# Mutations in a nanobody designed against a DUF4258 domain-containing protein

The target is a DUF4258 domain-containing protein from a Methanophagales archaeon.

Target sequence: MLTETIVDRFNREIRFTRERWDYIVSKRPIMSEYKNQFIDTIKEPELIKTSVYDPEVVLYYKHFKNILGGKYMVTVIKMNTDRFVLTGYISDRIKEGDVIWRKD

Starting nanobody, numbered sequentially along the chain: QVQLVESGGGLVQAGDSLRLSCAASGRTDSVYLMGWFRQAPGKERERVASINLFDGSTDYADSVKGRFTISRDNAKRTLYLQMNTLKPEDTAVYYCAARALSGRYYWGQGTQVTVSS

Computed backbone of the complex, before any changes:
Amino acid sequence: MLTETIVDRFNREIRFTRERWDYIVSKRPIMSEYKNQFIDTIKEPELIKTSVYDPEVVLYYKHFKNILGGKYMVTVIKMNTDRFVLTGYISDRIKEGDVIWRKD
Amino acid sequence: QVQLVESGGGLVQAGDSLRLSCAASGRTDSVYLMGWFRQAPGKERERVASINLFDGSTDYADSVKGRFTISRDNAKRTLYLQMNTLKPEDTAVYYCAARALSGRYYWGQGTQVTVSS
């Protein structure tokens, strides 16, 4: 069951709807296999960076050994007055941007 | 689109304490880092203290560690600098600063702190 809101480790409520998840999967079908990792990346990220393309967007990153032999889950969150999941994807690299927060 | 207004500066004697306040307004939800900087006459502006608004972690210049404490009240959108055991070397204009997700800095007008011996 897709929740309307996920609380991240900073106690920030991030809106994440079933419609949004269905859109992400429609664009990138492989994501349907890793919904738990997607949610986990919001809850327990390892790295958060700014976007070089949108001044209101941040990227949450977490590495998973069980995603295609070891890839990052990337959750893209719009951080304006309403915090919400914009999109997500799997990547073997970390994009440019300023580091907002890093685990450890 | 972030406005910062400092208050709490003044003239004090060495050893005294002061508490600076910085009221933040506007699009403060785009801010991830806030801090205090200071500038003495004829010197470059230097970082005094900062706080990361994601995890609350703080960082201090060596010259103020153990004497100054940065904190925030999210409900009031106010940043504080508690300055204890003030020294004449702390004399400066103190500026509140905020860094947005865009990388842009926003600055307050500054508040004068003067510490006499």
């Amino acid at each position: 069951m897709l929740t309307e809101t996920i609380v991240d480790r900073f106690n920030r409520e991030i809106r994440f709807t079933r419609e949004r998840w269905d859109y992400i999967v429609s664009k990138r079908p492989i994501m349907s296999e890793y919904k738990n990792q997607f949610i986990d990346t919001i809850k327990e990220p390892e790295l958060i960076k700014t976007s070089v393309y949108d001044p209101e967007v941040v990227l949450y990153y977490k590495h998973f050994k069980n995603i295609l032999g070891g890839k990052y889950m990337v959750t893209v969150i719009k951080m304006n007055t309403d915090r919400f999941v914009l999109t997500g994807y799997i990547s073997d690299r970390i994009k440019e941007g300023d580091v907002i927060w890093r685990k450890d | 689109q972030v406005q910062l207004v400092e208050s709490g500066g003044g003239l004090v004697q060495a050893g005294d304490s002061l508490r600076l306040s910085c009221a933040a307004s506007g699009r403060t939800d785009s801010v991830y880092l806030m801090g205090w900087f200071r500038q003495a006459p004829g010197k470059e502006r230097e970082r005094v203290a900062s706080i990361n608004l994601f995890d609350g972690s703080t960082d201090y210049a060596d010259s103020v560690k153990g004497r100054f404490t940065i904190s925030r009240d999210n409900a009031k959108r106010t940043l504080y600098l508690q300055m204890n055991t003030l020294k004449p070397e702390d004399t400066a204009v103190y500026y509140c600063a905020a860094r947005a997700l865009s990388g842009r800095y926003y600055w307050g007008q500054g508040t004068q702190v003067t510490v006499s011996s």

All structures and binding changes are computed rather than measured, and reflect how a model judges each mutant's predicted interface.

## R99F

Arg99, in the binder's CDR3, forms a salt bridge with target Asp98. The binder is modified through R99F, and its predicted affinity falls steeply. The mutant has no reliable placement on the target, probably because a phenyl ring cannot pair with the carboxylate. The starting design remains the incumbent.

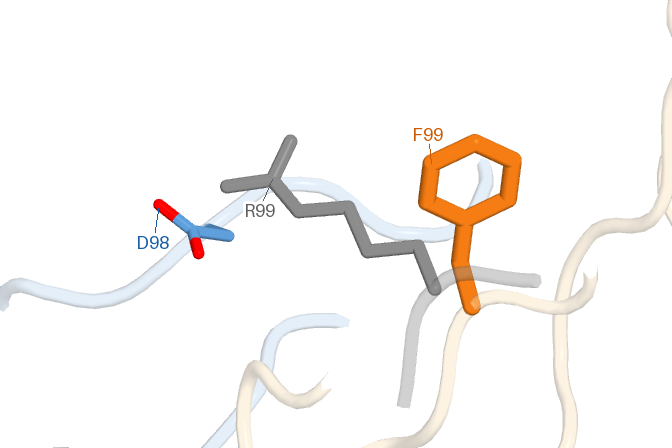
R99F beside target Asp98, with the old side chain gray, the new one orange and the target blue. Here and below, any dashes link polar atoms that lie close in one sampled model; the text goes by what most predictions agree on, which may be fewer bonds.

## F54Q

Phe54 in CDR2 lies against target Phe10, Arg12, Ile48 and Ile100. The prediction for F54Q is greatly reduced binding. No convincing complex emerges, which suggests that a polar amide covers this largely hydrophobic patch poorly.

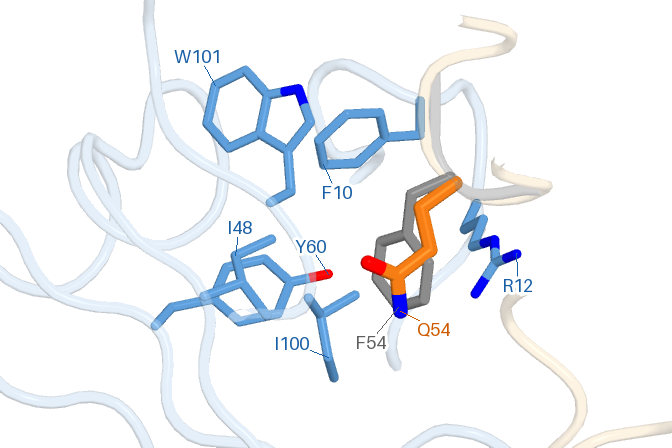
F54Q, laid onto the earlier design's pose, with target Phe10, Arg12, Ile48 and Ile100.

## G103R

Gly103 in CDR3 makes no consistent contact with the target. Under G103R, modelled binding is better, and the mutant becomes the incumbent. Arg103 rests against target Asp98 and forms a salt bridge with it, while binder Leu101 gains contact with target Met79. A second positive charge at this carboxylate is the likely benefit.

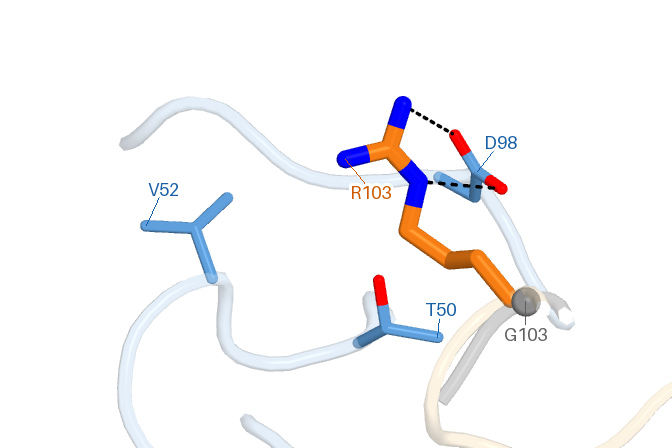
G103R with target Thr50, Val52 and Asp98.

## R27Y and L101N

Arg27 in CDR1 pairs with target Glu56, and Leu101 in CDR3 touches target Val58, Met79 and Ile100. Together, R27Y and L101N sharply decrease the binder's predicted affinity. The binding mode becomes uncertain. Losing either the salt bridge or the nonpolar packing could be responsible.

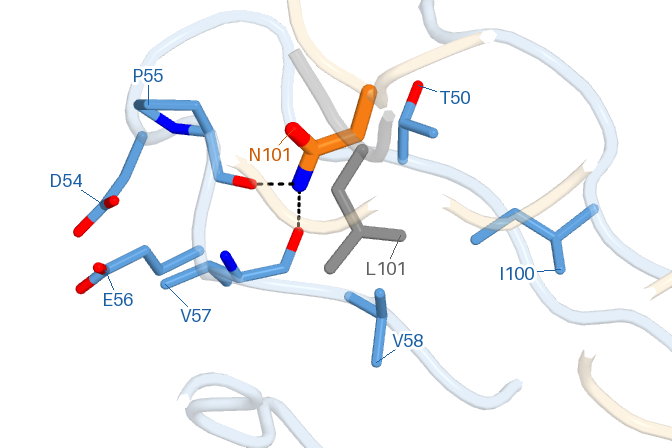
L101N with nearby target residues, including Glu56, Val58 and Ile100.

## Y32W and N52F

Tyr32 in CDR1 leans on target Ile100, whose backbone forms a hydrogen bond with Asn52 in CDR2. After Y32W and N52F, the binder is expected to hold the target far more loosely than the incumbent does. No dependable pose results. Phenylalanine cannot replace the amide's hydrogen bond, and either larger side chain may crowd the site.

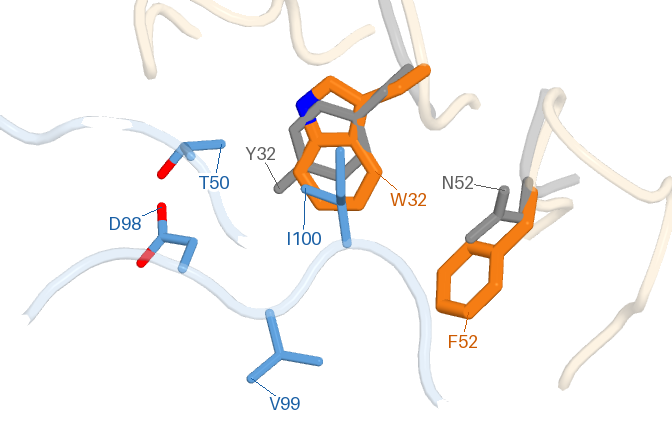
Y32W and N52F with target Thr50, Asp98, Val99 and Ile100.

## D55F

Asp55 in CDR2 contacts target Phe10 and Trp101 and forms a hydrogen bond with the latter. Modelled with the target, the D55F mutant appears to be a much weaker binder. Its position is unresolved. Despite the aromatic neighbours, a bulky ring seems a poor substitute for a small hydrogen-bond acceptor.

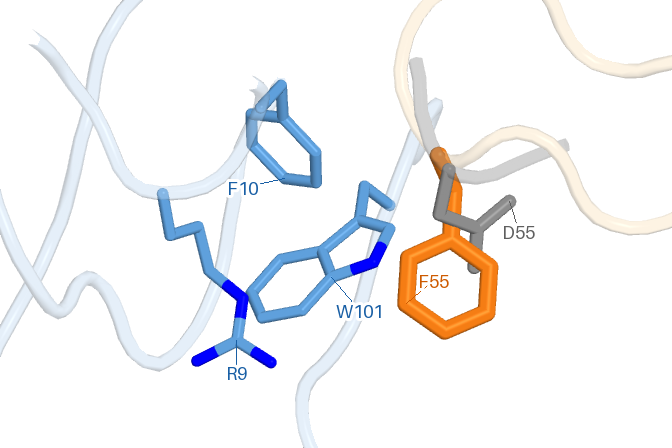
D55F with target Arg9, Phe10 and Trp101.

## Y32H

Binder Tyr32 sits against target Ile100. When the binder is altered by Y32H alone, its computed affinity drops sharply. The mutant cannot be placed with confidence, perhaps because the smaller, more polar imidazole covers the isoleucine less well.

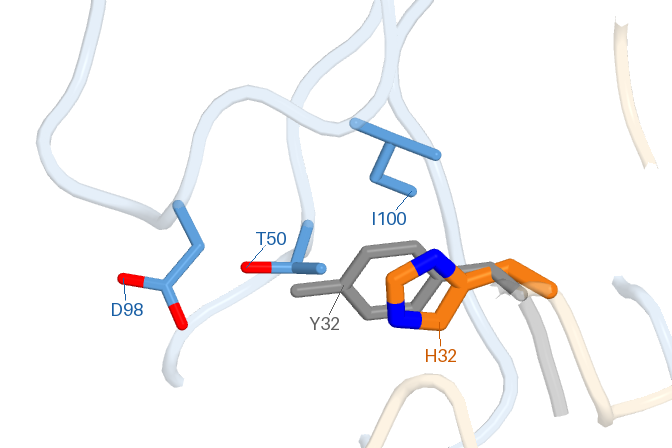
Y32H with target Thr50, Asp98 and Ile100.

## R99K

Binder Arg99 forms an ion pair with target Asp98. R99K is predicted to enhance binding, and it joins G103R in the incumbent. Lys99 keeps the salt bridge, while binder Leu101 loses contact with target Ile100. These contacts do not explain the gain, although lysine may fit more easily beside binder Arg103.

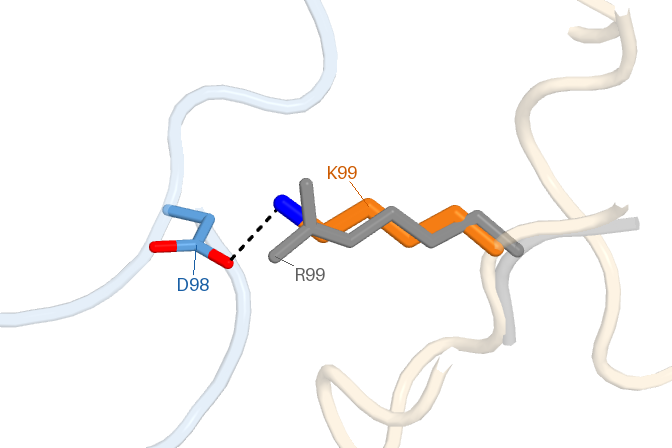
R99K with target Asp98.

## F54Y and S102E

Binder Phe54 covers target Phe10, Arg12, Ile48 and Ile100, and Ser102 in CDR3 touches target Pro55. Under F54Y and S102E, predicted binding is worse.

Both new residues retain these partners, Tyr54 adds a hydrogen bond to target Arg12, and binder Leu101 regains target Ile100. However, binder Asp29 loses its hydrogen bond to the backbone of target Thr81, and the backbone of binder Leu53 loses its bond to target Arg12. These losses may outweigh the gains, but neither mutation can be singled out.

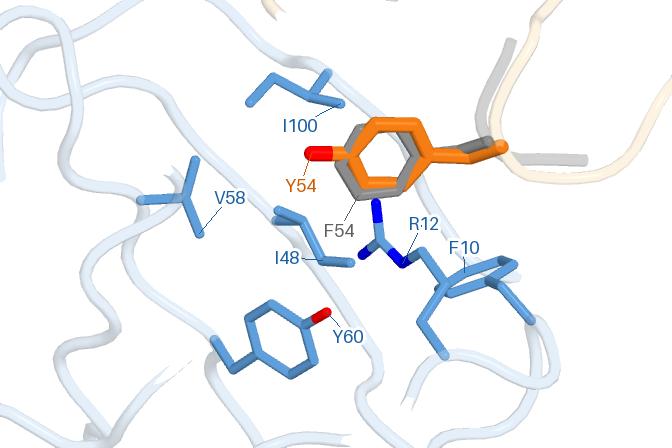
F54Y with nearby target residues, including Phe10, Arg12, Ile48 and Ile100.

## L33R and L101F

Leu33 in CDR1 has no persistent target contact, while binder Leu101 meets target Glu56, Val58 and Met79. The combination of L33R and L101F increases predicted affinity, and both are carried forward.

Arg33 only grazes target Val99. Phe101 lies across target Val58, Met79 and Ile100, and binder Ser102 gains a backbone-to-backbone hydrogen bond with target Pro55. The larger ring plausibly fills this hydrophobic surface better, though Arg33 may also contribute.

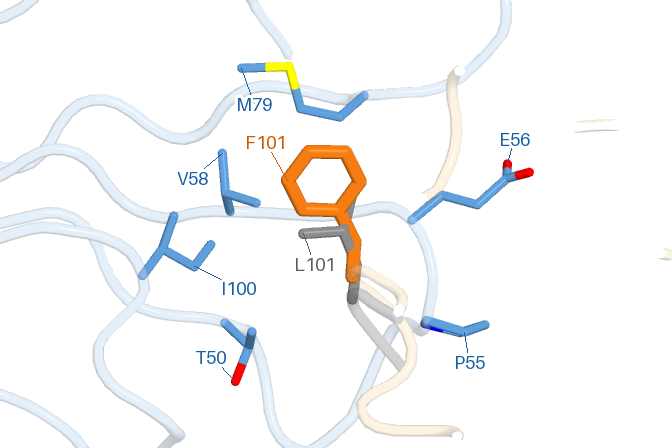
L101F with nearby target residues, including Pro55, Val58, Met79 and Ile100.

## D55T

Binder Asp55 touches target Phe10 and Trp101, with a hydrogen bond to the tryptophan. After D55T, the modelled hold on the target is much looser than the incumbent's. Thr55 still touches both residues, and binder Phe54 gains contact with target Tyr60, but the hydrogen bond disappears. Together with D55F, this suggests that packing alone is insufficient here.

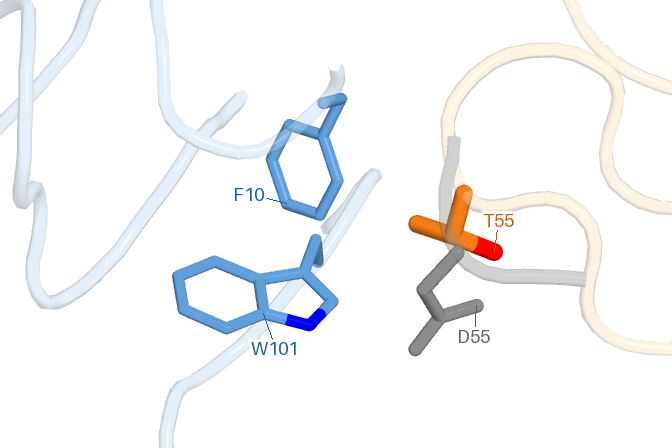
D55T with target Phe10 and Trp101.

## V31I

Val31 in CDR1 does not consistently reach the target. In the modelled complex, the V31I mutant seems to bind about as well as the incumbent, which is retained. Ile31 likewise finds no regular partner, so its extra carbon presumably adds little.

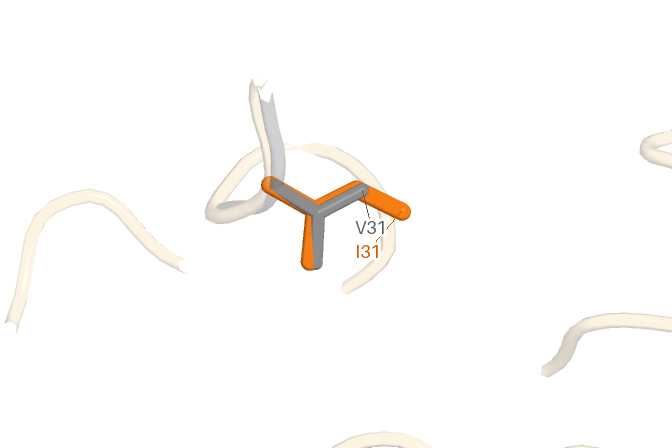
V31I, with no target residue close enough to be drawn.

## L53W

Leu53 in CDR2 forms a hydrogen bond to target Arg12 through its backbone. With L53W introduced, the binder's predicted affinity falls. Trp53 preserves that bond, so the contacts leave the decline unexplained. The indole may add bulk without useful packing.

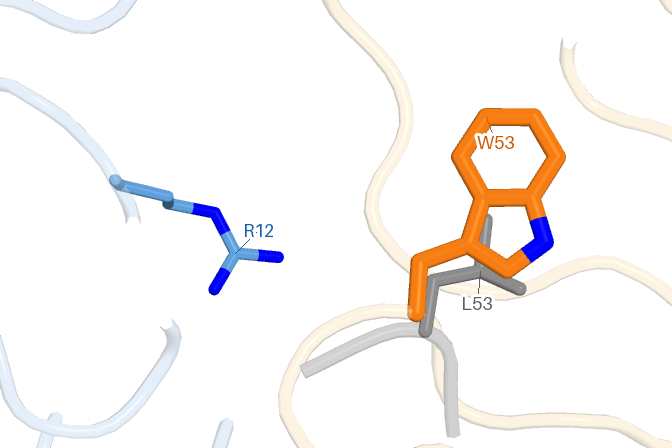
L53W with target Arg12.

## F54M

Binder Phe54 spans target Phe10, Arg12, Ile48 and Ile100. The prediction for F54M is essentially unchanged binding, and the incumbent stays. Met54 keeps all these partners except Ile48. Binder Asp55 loses contact with target Phe10, and binder Ser102 loses its backbone bond to target Pro55. Given the outcome with glutamine, hydrophobicity seems to matter more here than aromaticity.

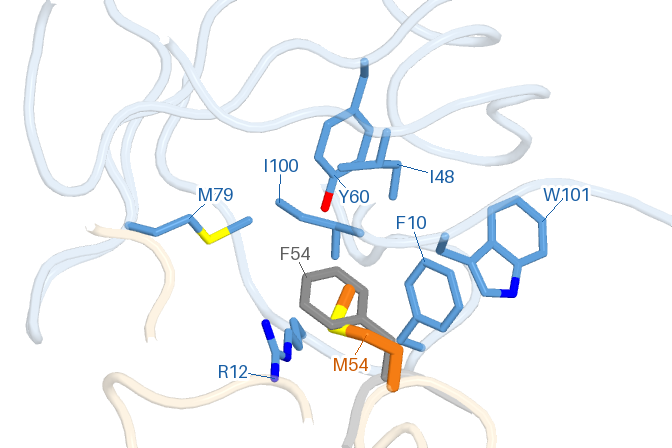
F54M with nearby target residues, including Phe10, Arg12, Ile48 and Ile100.

## Y32A and K99R

Binder Tyr32 now contacts target Thr50 and Ile100, and binder Lys99 pairs with target Asp98. Under Y32A and K99R, computed binding is far worse. No well-defined complex is obtained. Earlier designs accommodate Arg99, which makes loss of the tyrosine ring the likelier main cause, although this mutant does not separate the two.

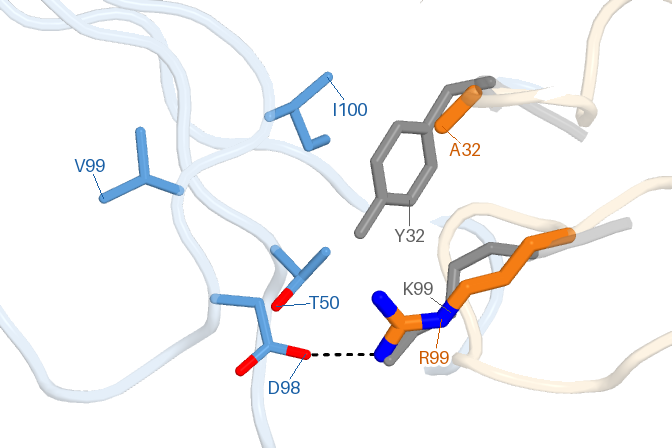
Y32A and K99R with target Thr50, Asp98, Val99 and Ile100.

## F101L and R103G

Binder Phe101 covers target Val58, Met79 and Ile100, while binder Arg103 touches target Thr50 and pairs with target Asp98. Restoring the starting residues through F101L and R103G decreases predicted affinity.

Leu101 reaches only target Glu56 and Val58, and Gly103 merely brushes target Asp98. Binder Tyr32 loses target Thr50 and binder Ser102 loses its backbone bond to target Pro55, although binder Asp29 gains packing against target Asn80 and Thr81. Both the missing salt bridge and the reduced hydrophobic coverage may contribute.

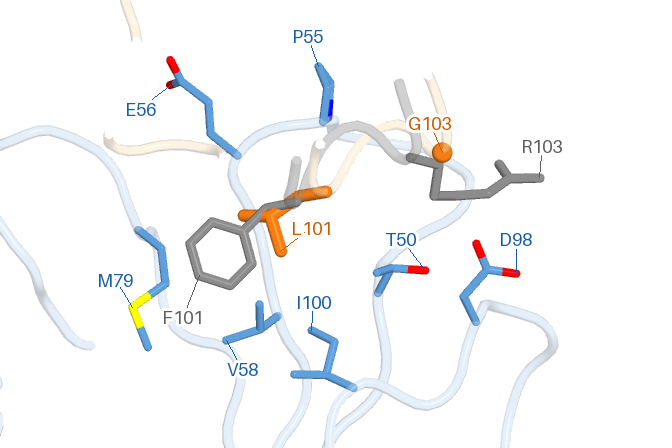
F101L and R103G with nearby target residues, including Val58, Met79, Asp98 and Ile100.

## R27T

Binder Arg27 forms a salt bridge with target Glu56. After R27T, the binder is predicted to grip the target less tightly than the incumbent does. Thr27 makes no lasting contact, while binder Asp29 gains packing against target Thr81. The short, neutral side chain probably suffers from the loss of the ion pair.

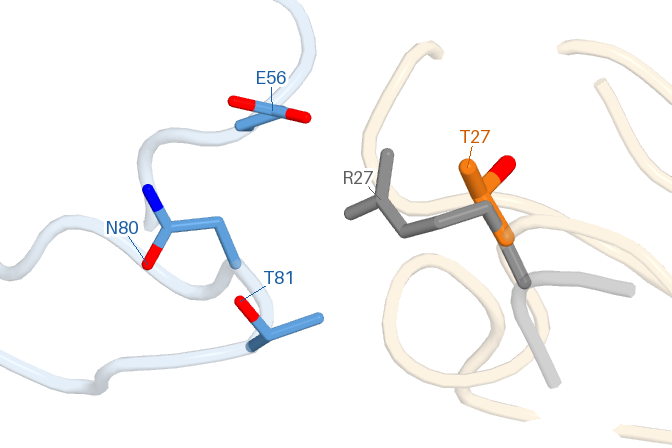
R27T with target Glu56, Asn80 and Thr81.

## The design with L33R, R99K, L101F and G103R

The best design overall carries L33R, R99K, L101F and G103R. It is predicted to bind far better than the starting nanobody, and its interface is modelled with moderate confidence.

Final sequence: QVQLVESGGGLVQAGDSLRLSCAASGRTDSVYRMGWFRQAPGKERERVASINLFDGSTDYADSVKGRFTISRDNAKRTLYLQMNTLKPEDTAVYYCAAKAFSRRYYWGQGTQVTVSS

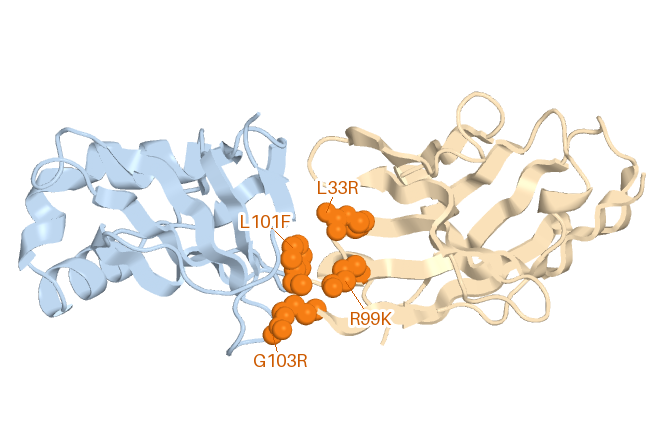
The final complex, with the target pale blue, the binder pale orange and the side chains that differ from the start as orange spheres.

## What the predictions favor against this target

The predictions favor positive charges facing the target's acidic residues: binder Lys99 and Arg103 at target Asp98, and binder Arg27 at target Glu56. At position 99, lysine is preferred to arginine when Arg103 is present.

They also favor sizeable hydrophobic side chains around target Ile100. Binder position 54 accepts phenylalanine or methionine, and position 32 does best with tyrosine among the residues tried. Phenylalanine appears to suit position 101, over target Val58 and Met79, although it is never tested alone. Binder position 55 instead favors aspartate, probably for its hydrogen bond to target Trp101.

Changes to avoid in the binder include removing the charge at 27 or 99, glutamine at 54, histidine at 32, tryptophan at 53, and threonine or phenylalanine at 55. Keeping binder Asn52 and Ser102 is prudent, though the evidence for each comes only from paired mutations.